# Side-chain recognition between a nanobody and a bacterial carboxymethylenebutenolidase

The target is a bacterial carboxymethylenebutenolidase, possibly one domain of the full protein, and the binder is a 122-residue nanobody. No assay stands behind this account: every structure and every effect on binding is a model's prediction.

Target sequence: MVSFHGLLHSPENVSVVKPIRTKILALHGYEDPMVPVSQVTAFENEMTNAHADWQVHVYGNTKHAFTNPQANDPNLGTVYNNVADKRSWVTMKSFFEEIFKT

Starting design: QVQLVETGGGLVQAGGSLRLSCAASGNSFNLILMGWYRQAPGKQRELVAAIFSRGDTKYADSVQGRFTISRDNAKNAVYLQMNSLTPEDTAVYFCNAYPMGGGMRIITEPYWGQGTQVTVSS

Predicted starting complex, target first:
Amino acid sequence: MVSFHGLLHSPENVSVVKPIRTKILALHGYEDPMVPVSQVTAFENEMTNAHADWQVHVYGNTKHAFTNPQANDPNLGTVYNNVADKRSWVTMKSFFEEIFKT
Amino acid sequence: QVQLVETGGGLVQAGGSLRLSCAASGNSFNLILMGWYRQAPGKQRELVAAIFSRGDTKYADSVQGRFTISRDNAKNAVYLQMNSLTPEDTAVYFCNAYPMGGGMRIITEPYWGQGTQVTVSS
């Protein structure tokens, strides 16, 4: 699973103790007002407890919806970031290139 | 759910050309990544070419310069133009696709087509 500026929550706080078999890549904006740092830490702990192969990449000076060129609402915290968009895309491609080696 | 239908396989003489097509049907998804793989008898399945929704491409070294992958996002279709074919290109060719789901998430388990046979005679 790859997640661009995802909310990093389990729906309804359902406790799932089952192992996660898929590889996980989260691409996160550090200043995303929809995802506090404690919520990122909780996600990382959840993935670890599920024995997932997981990565979280965090982009400085980057808010929510940073891959959408039309995002320009600083009051909602949805702002395009060209640098983070390009960096996250390269990271996603590299993640799939590992999968291609099957 | 996404269903992939491959067309364009067949028999071709060495040095010839062939064009494969793969059309996706089902729910309207953004197919973030589409690709072609091949499996020859007695060999493992290998990547031939892949194309991301923004147009970035990847080719196996063995096909670089001879094969061209392209896509039509409006039709959810991917194409493989195969030129200068040799008997070593003989294989079953499989299309795959990775949809981007809700919440900007990509499931890393792709959908696969059933495959189409390509046979290159000397």

Residues are numbered sequentially along each chain, without an antibody numbering scheme.

The starting design lies against a helical face of the target bearing W89, M92, K93, F96 and F100. From CDR2, binder F52 touches the first four, while binder R54 and D56 form salt bridges with target D85 and K93. Binder I32 and L33 of CDR1, with L47, A50, K58 and Y98, cover the aromatic rings of this face. CDR3 runs along the target's N-terminus, where binder M104 and I106 make backbone hydrogen bonds to target F4 and V2. Each design modifies the running best, initially this sequence.

Design 1. Predicted binding after F to D at position 52, K to S at 58 and I to V at 106 is much weaker. The model cannot place the variant reliably. Aspartate puts a charge where a ring lay on target W89, M92 and F96, serine is short for reaching target F100, and valine trims a side chain that touched target V2 and F96. Any of these could contribute.

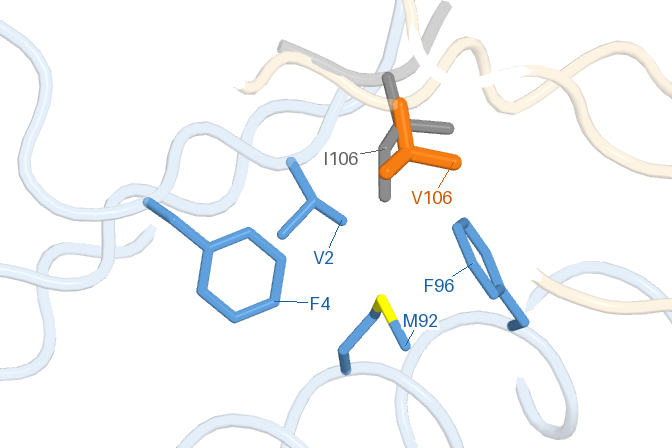
I to V at binder position 106 near target V2, F4, M92 and F96, with the old side chain gray, the new one orange and target residues blue. Each close-up shows one of several predicted models, with close polar atoms joined by dashes; a bond that most other predictions lack is treated as absent in the text.

Design 2. With F to H at position 52 and Y to K at 98, the binder is predicted to underperform the running best by a wide margin. Its placement is uncertain. Both original rings rested on target F96. Histidine is smaller and more polar than phenylalanine, and lysine is charged, so the pair probably covers this nonpolar surface poorly.

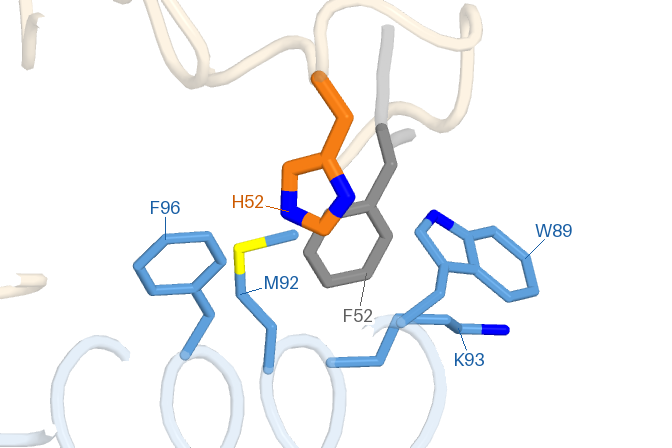
F to H at binder position 52, with target W89, M92, K93 and F96.

Design 3. Computation places the variant with I to N at position 32, F to R at 52 and R to I at 105 far below the running best. No dependable binding mode emerges. Two hydrophobic neighbours of target W89 turn polar, which may leave its indole badly covered. The replacement of R105, which touched target S3, cannot be judged separately.

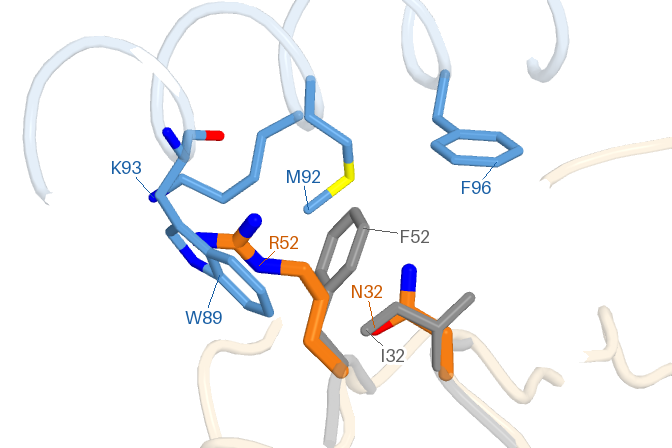
F to R at binder position 52 and I to N at 32, laid onto the earlier pose beside target W89, M92, K93 and F96.

Design 4. The variant with Y to R at position 98 should bind about as well as the running best. Arginine in this CDR3 position still lies against target F96, plausibly through its aliphatic stem or flat guanidinium group. Binder T108 trades its contacts with target M1 for a hydrogen bond to target T22, and binder K58 leaves target F100. A ring seems dispensable at 98, but with no clear gain, tyrosine stays.

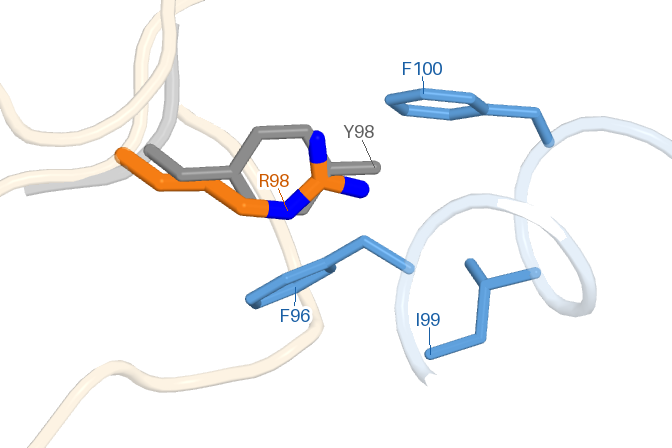
Y to R at binder position 98, with target F96, I99 and F100.

Design 5. Modelled binding after I to R at position 32, F to I at 52 and I to T at 106 is much weaker. The complex is poorly defined. Isoleucine keeps position 52 hydrophobic but lacks a flat face, while arginine and threonine bring polarity to sites that touched target W89 and F96, respectively.

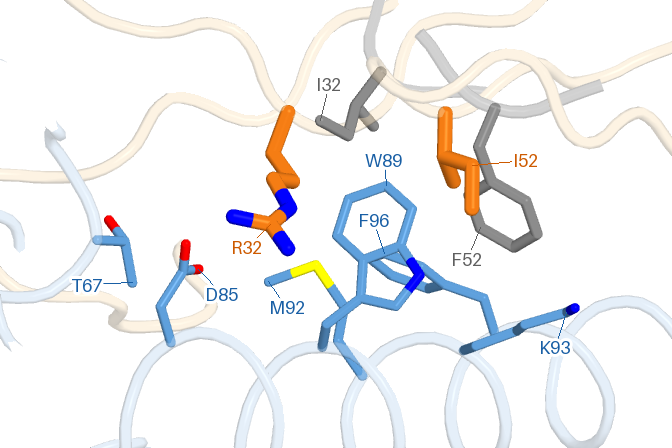
F to I at binder position 52 and I to R at 32, near target W89, M92, K93 and F96.

Design 6. With F to R at position 52, Y to W at 98 and G to L at 103, the binder is expected to fall far short of the running best. It adopts a different pose. Binder W98 touches target F95, F96 and I99, and L103 reaches target M34, but R52 keeps only target W89 of the former ring's partners. The new CDR3 contacts apparently do not repay what is lost.

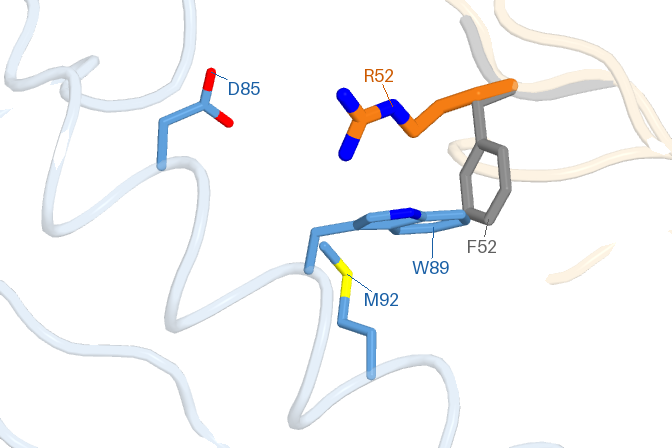
F to R at binder position 52, with the old binder laid onto the new pose beside target D85, W89 and M92.

Design 7. Modelling puts the variant with R to W at position 54 and I to V at 106 far below the running best. It finds no convincing orientation. Tryptophan cannot replace the arginine's salt bridge to target D85, and valine offers less surface to target V2 and F96. Either could be responsible.

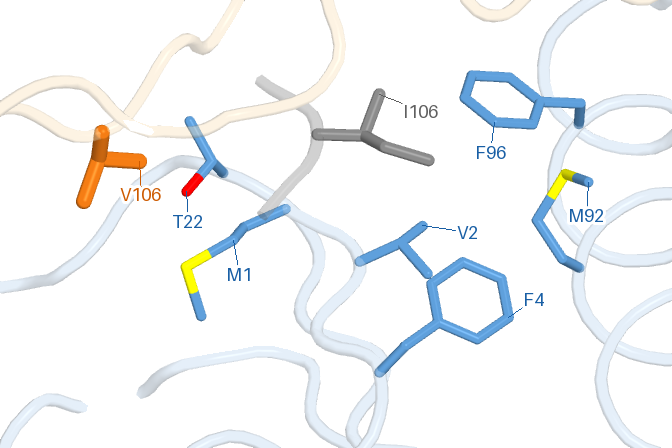
I to V at binder position 106, laid onto the earlier pose near target V2, F4, M92 and F96.

Design 8. The variant with R to F at position 54 and I to G at 106 should bind much less tightly than the running best. Its position on the target is unresolved. The charge facing target D85 is again removed. Glycine deletes the side chain at 106 and may loosen the backbone that bonded to target V2.

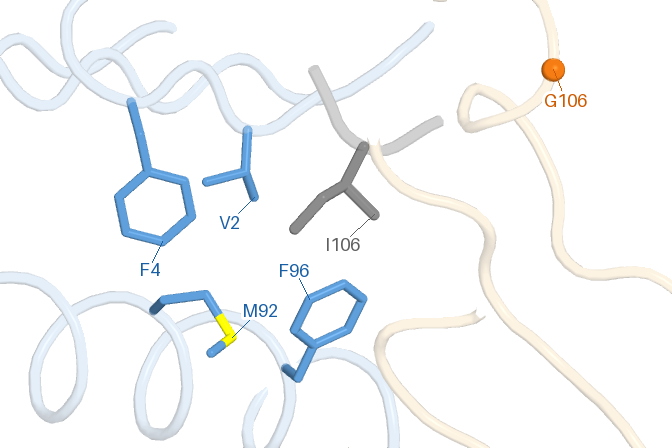
I to G at binder position 106, laid onto the earlier pose near target V2, F4, M92 and F96.

Design 9. Predicted binding after R to F at position 54 and D to T at 56 is much weaker. No trustworthy complex is obtained. These substitutions neutralize the partners of target D85 and K93, and D56 also hydrogen-bonded to target W89. Since CDR3 is unchanged, the result suggests that this polar edge of CDR2 helps locate the binder.

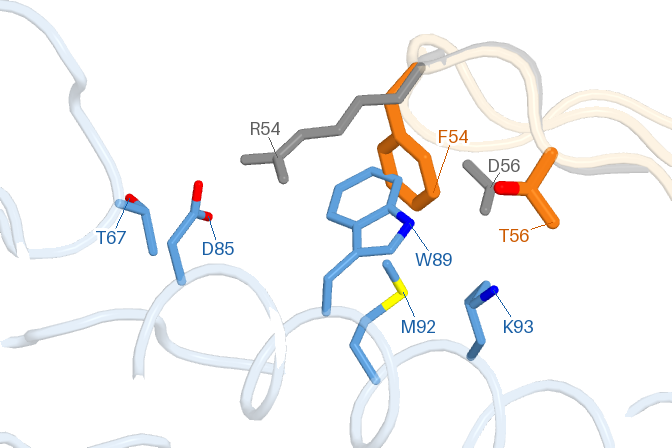
R to F at binder position 54 and D to T at 56, laid onto the earlier pose near target D85, W89 and K93.

Design 10. With F to A at position 52, D to V at 56 and M to H at 104, the binder is predicted to underperform the running best badly. The model settles on no firm arrangement. Alanine removes the central ring, valine cannot pair with target K93, and histidine replaces a flexible neighbour of target F4 and H5. Their shares cannot be separated.

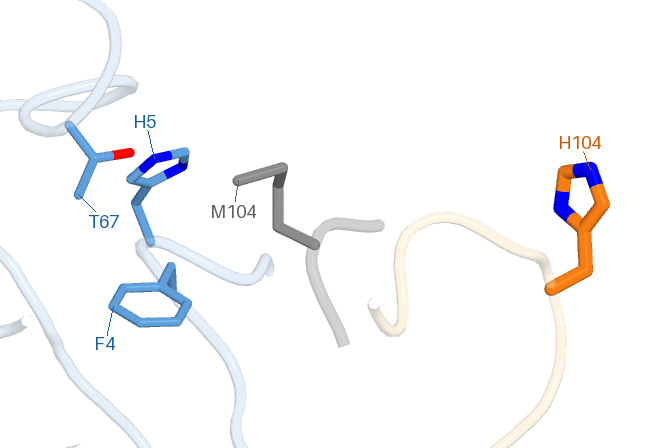
M to H at binder position 104, laid onto the earlier pose near target F4, H5 and T67.

Design 11. Computation ranks the variant with A to T at position 50, R to D at 54 and Y to E at 98 far below the running best. The pose is unreliable. Aspartate would face the like charge of target D85, glutamate would meet target F96, and threonine may crowd target F100.

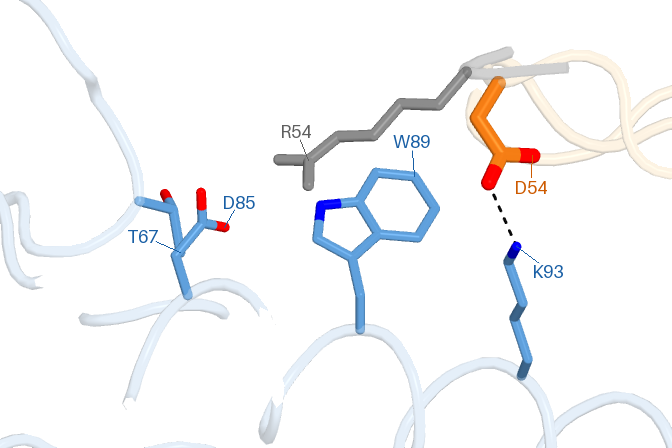
R to D at binder position 54, with target T67, D85, W89 and K93.

Design 12. The variant with F to Y at position 52 and R to L at 105 should bind more tightly than the running best. Tyrosine retains the ring's contacts with target W89, M92, K93 and F96. Where arginine touched target S3, leucine meets target F4, A26 and F43, a nonpolar group suited to it. The pose shifts: binder M100 and M104 leave target F4, I32 gains target M92 and F96, and K58 gains target E97. Leucine's new surroundings offer a plausible explanation, although neither substitution is tested alone. Both are carried forward.

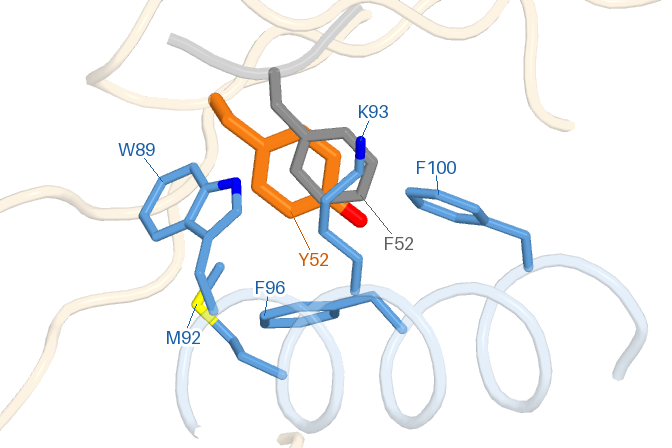
F to Y at binder position 52, with target W89, M92, K93, F96 and F100.

Design 13. Expected binding after Y to P at position 52 and G to N at 102 is much weaker. Proline only grazes target W89, the pose moves, and binder D56 and K58 lose target K93 and E97. N102 merely brushes target H64. The missing aromatic ring is the likelier cause, perhaps because it also positions its charged neighbours.

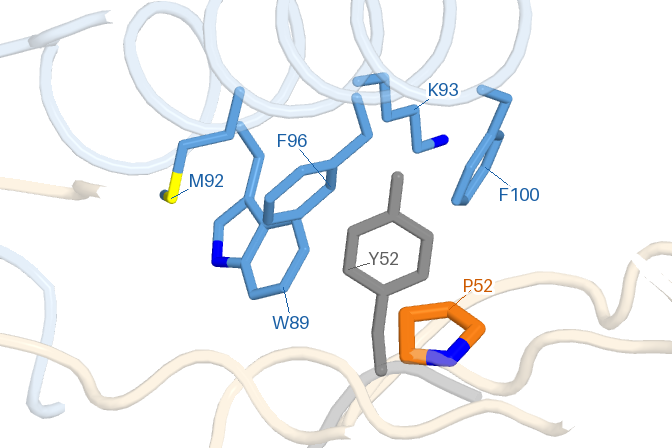
Y to P at binder position 52, with target W89, M92, K93, F96 and F100.

Design 14. With G to P at position 103, the binder is predicted to outperform the running best. Glycine hardly reached target L27, whereas proline rests on target F4 and its backbone hydrogen-bonds to target H64. As the pose adjusts, the backbone bond to target L27 passes from binder M104 to L105, and M104 gains target H28 and F43. Binder L105 leaves target A26, and I106 loses a backbone bond to target L25. Proline's restricted backbone may hold CDR3 in a better register along this strand. It is retained.

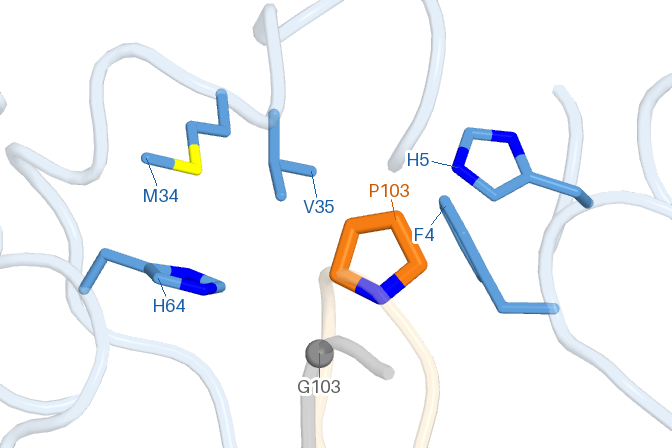
G to P at binder position 103, with target F4, H5, M34, V35 and H64.

Design 15. Modelling places the variant with L to W at position 33 far below the running best. Tryptophan in CDR1 touches the same target F96 and F100 as leucine, while binder A50 loses target F100. Crowding by the indole is a reasonable inference, though this small change in contacts does not explain so large a drop.

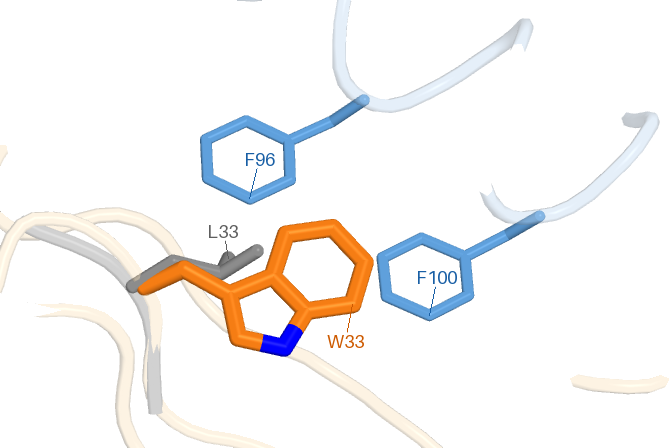
L to W at binder position 33, with target F96 and F100.

Design 16. The variant with S to T at position 53, R to M at 54 and Y to Q at 111 should bind less tightly than the running best. Methionine preserves the contact with target W89 but gives up the salt bridge to target D85. Positions 53 and 111 have little or no contact before or after, so the lost charge is the most likely cause.

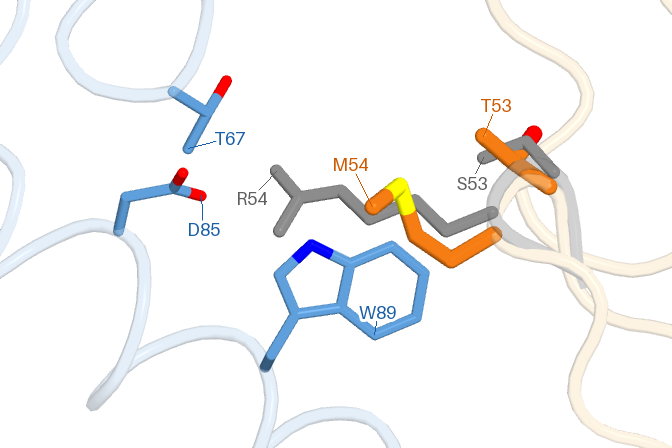
R to M at binder position 54 and S to T at 53, with target T67, D85 and W89.

Design 17. Predicted binding after F to S at position 29 is about the same. Neither side chain makes lasting contact with the target, which fits a tolerant CDR1 position. The running best is unchanged.

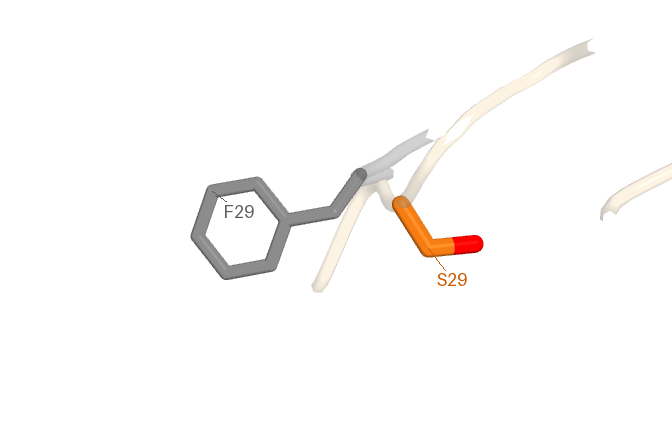
F to S at binder position 29, with no target residue close enough to draw.

Design 18. With F to S at position 29, G to D at 102 and T to G at 108, the binder is expected to outperform the running best. Position 102 only brushes target H64 either way. Glycine 108 gives up threonine's hydrogen bond to target T22 and sits lightly beside target F4 and T22 to I24. Binder P103 gains target V35 and L105 gains target L27, while I32 leaves target W89 and M104 leaves target H28. Since S29 alone made little difference, the two CDR3 substitutions probably let the loop settle better, though neither is isolated. All three are kept.

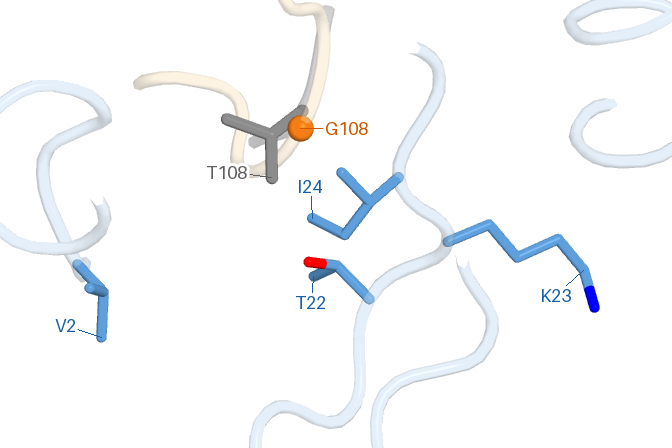
T to G at binder position 108, with target V2, T22, K23 and I24.

Design 19. Computation puts the variant with G to L at position 108 far below the running best. Leucine makes backbone hydrogen bonds with target T22 and K23 and touches target K23, F95, F96 and I99. However, the pose shifts, binder M104 loses target V35 and V40, and binder K58 loses target E97. The bulky side chain seems to gain local contacts by pulling the loop from a better overall fit.

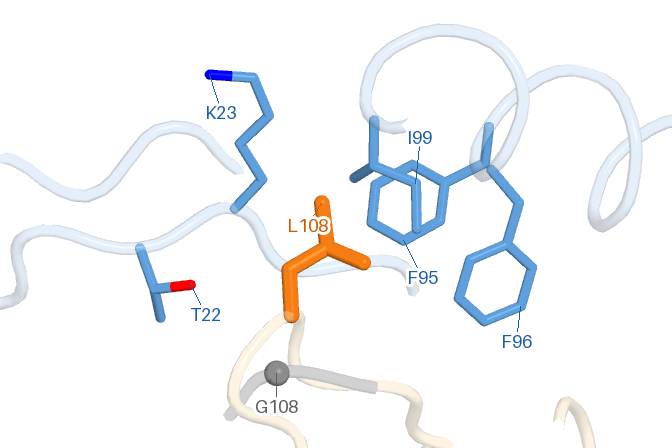
G to L at binder position 108, with the old binder laid onto the new pose near target T22, K23, F95, F96 and I99.

The best design overall is design 18, with a confidently modelled interface and much stronger predicted binding than the start. It carries S29, Y52, D102, P103, L105 and G108.

Final design: QVQLVETGGGLVQAGGSLRLSCAASGNSSNLILMGWYRQAPGKQRELVAAIYSRGDTKYADSVQGRFTISRDNAKNAVYLQMNSLTPEDTAVYFCNAYPMGDPMLIIGEPYWGQGTQVTVSS

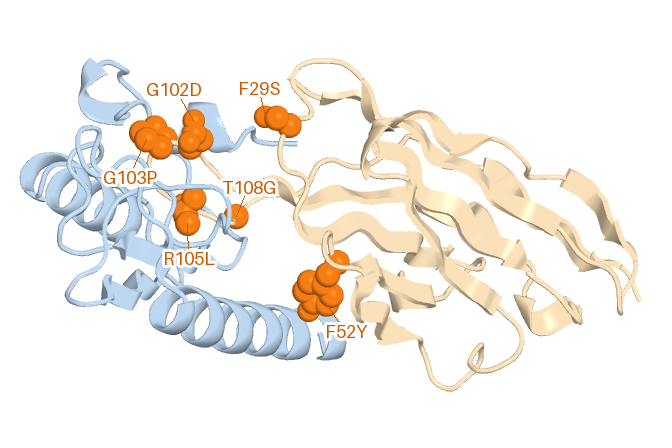
The whole final complex, with the target pale blue, the binder pale orange and the side chains that differ from the start as orange spheres.

On the target's helical face, the predictions favor a six-membered aromatic ring at binder position 52, spanning target W89, M92, K93 and F96. Aliphatic residues at binder 32 and 33 accompany it, and L47 and A50 cover target F100. Complementary charges line the edge: binder R54, D56 and K58 pair with target D85, K93 and E97. Binder position 98 accepts tyrosine or arginine against target F96.

In CDR3, the predictions favor proline at 103 followed by a hydrophobic run. Binder M104 meets target V35, V40 and F43, L105 meets target L27 and F66, I106 meets target F4 and F43, and I107 meets target M92, F95 and F96. The backbones of binder L105 and I107 pair with the target strand at L27 and L25, and glycine at 108 appears to leave room for this arrangement.

The clearest things to avoid, each tested alone, are tryptophan at binder 33 and leucine at 108. The predictions also disfavor replacing phenylalanine or tyrosine at 52 with the other residues tried, or removing the charges at 54 and 56, although that evidence comes from combined substitutions.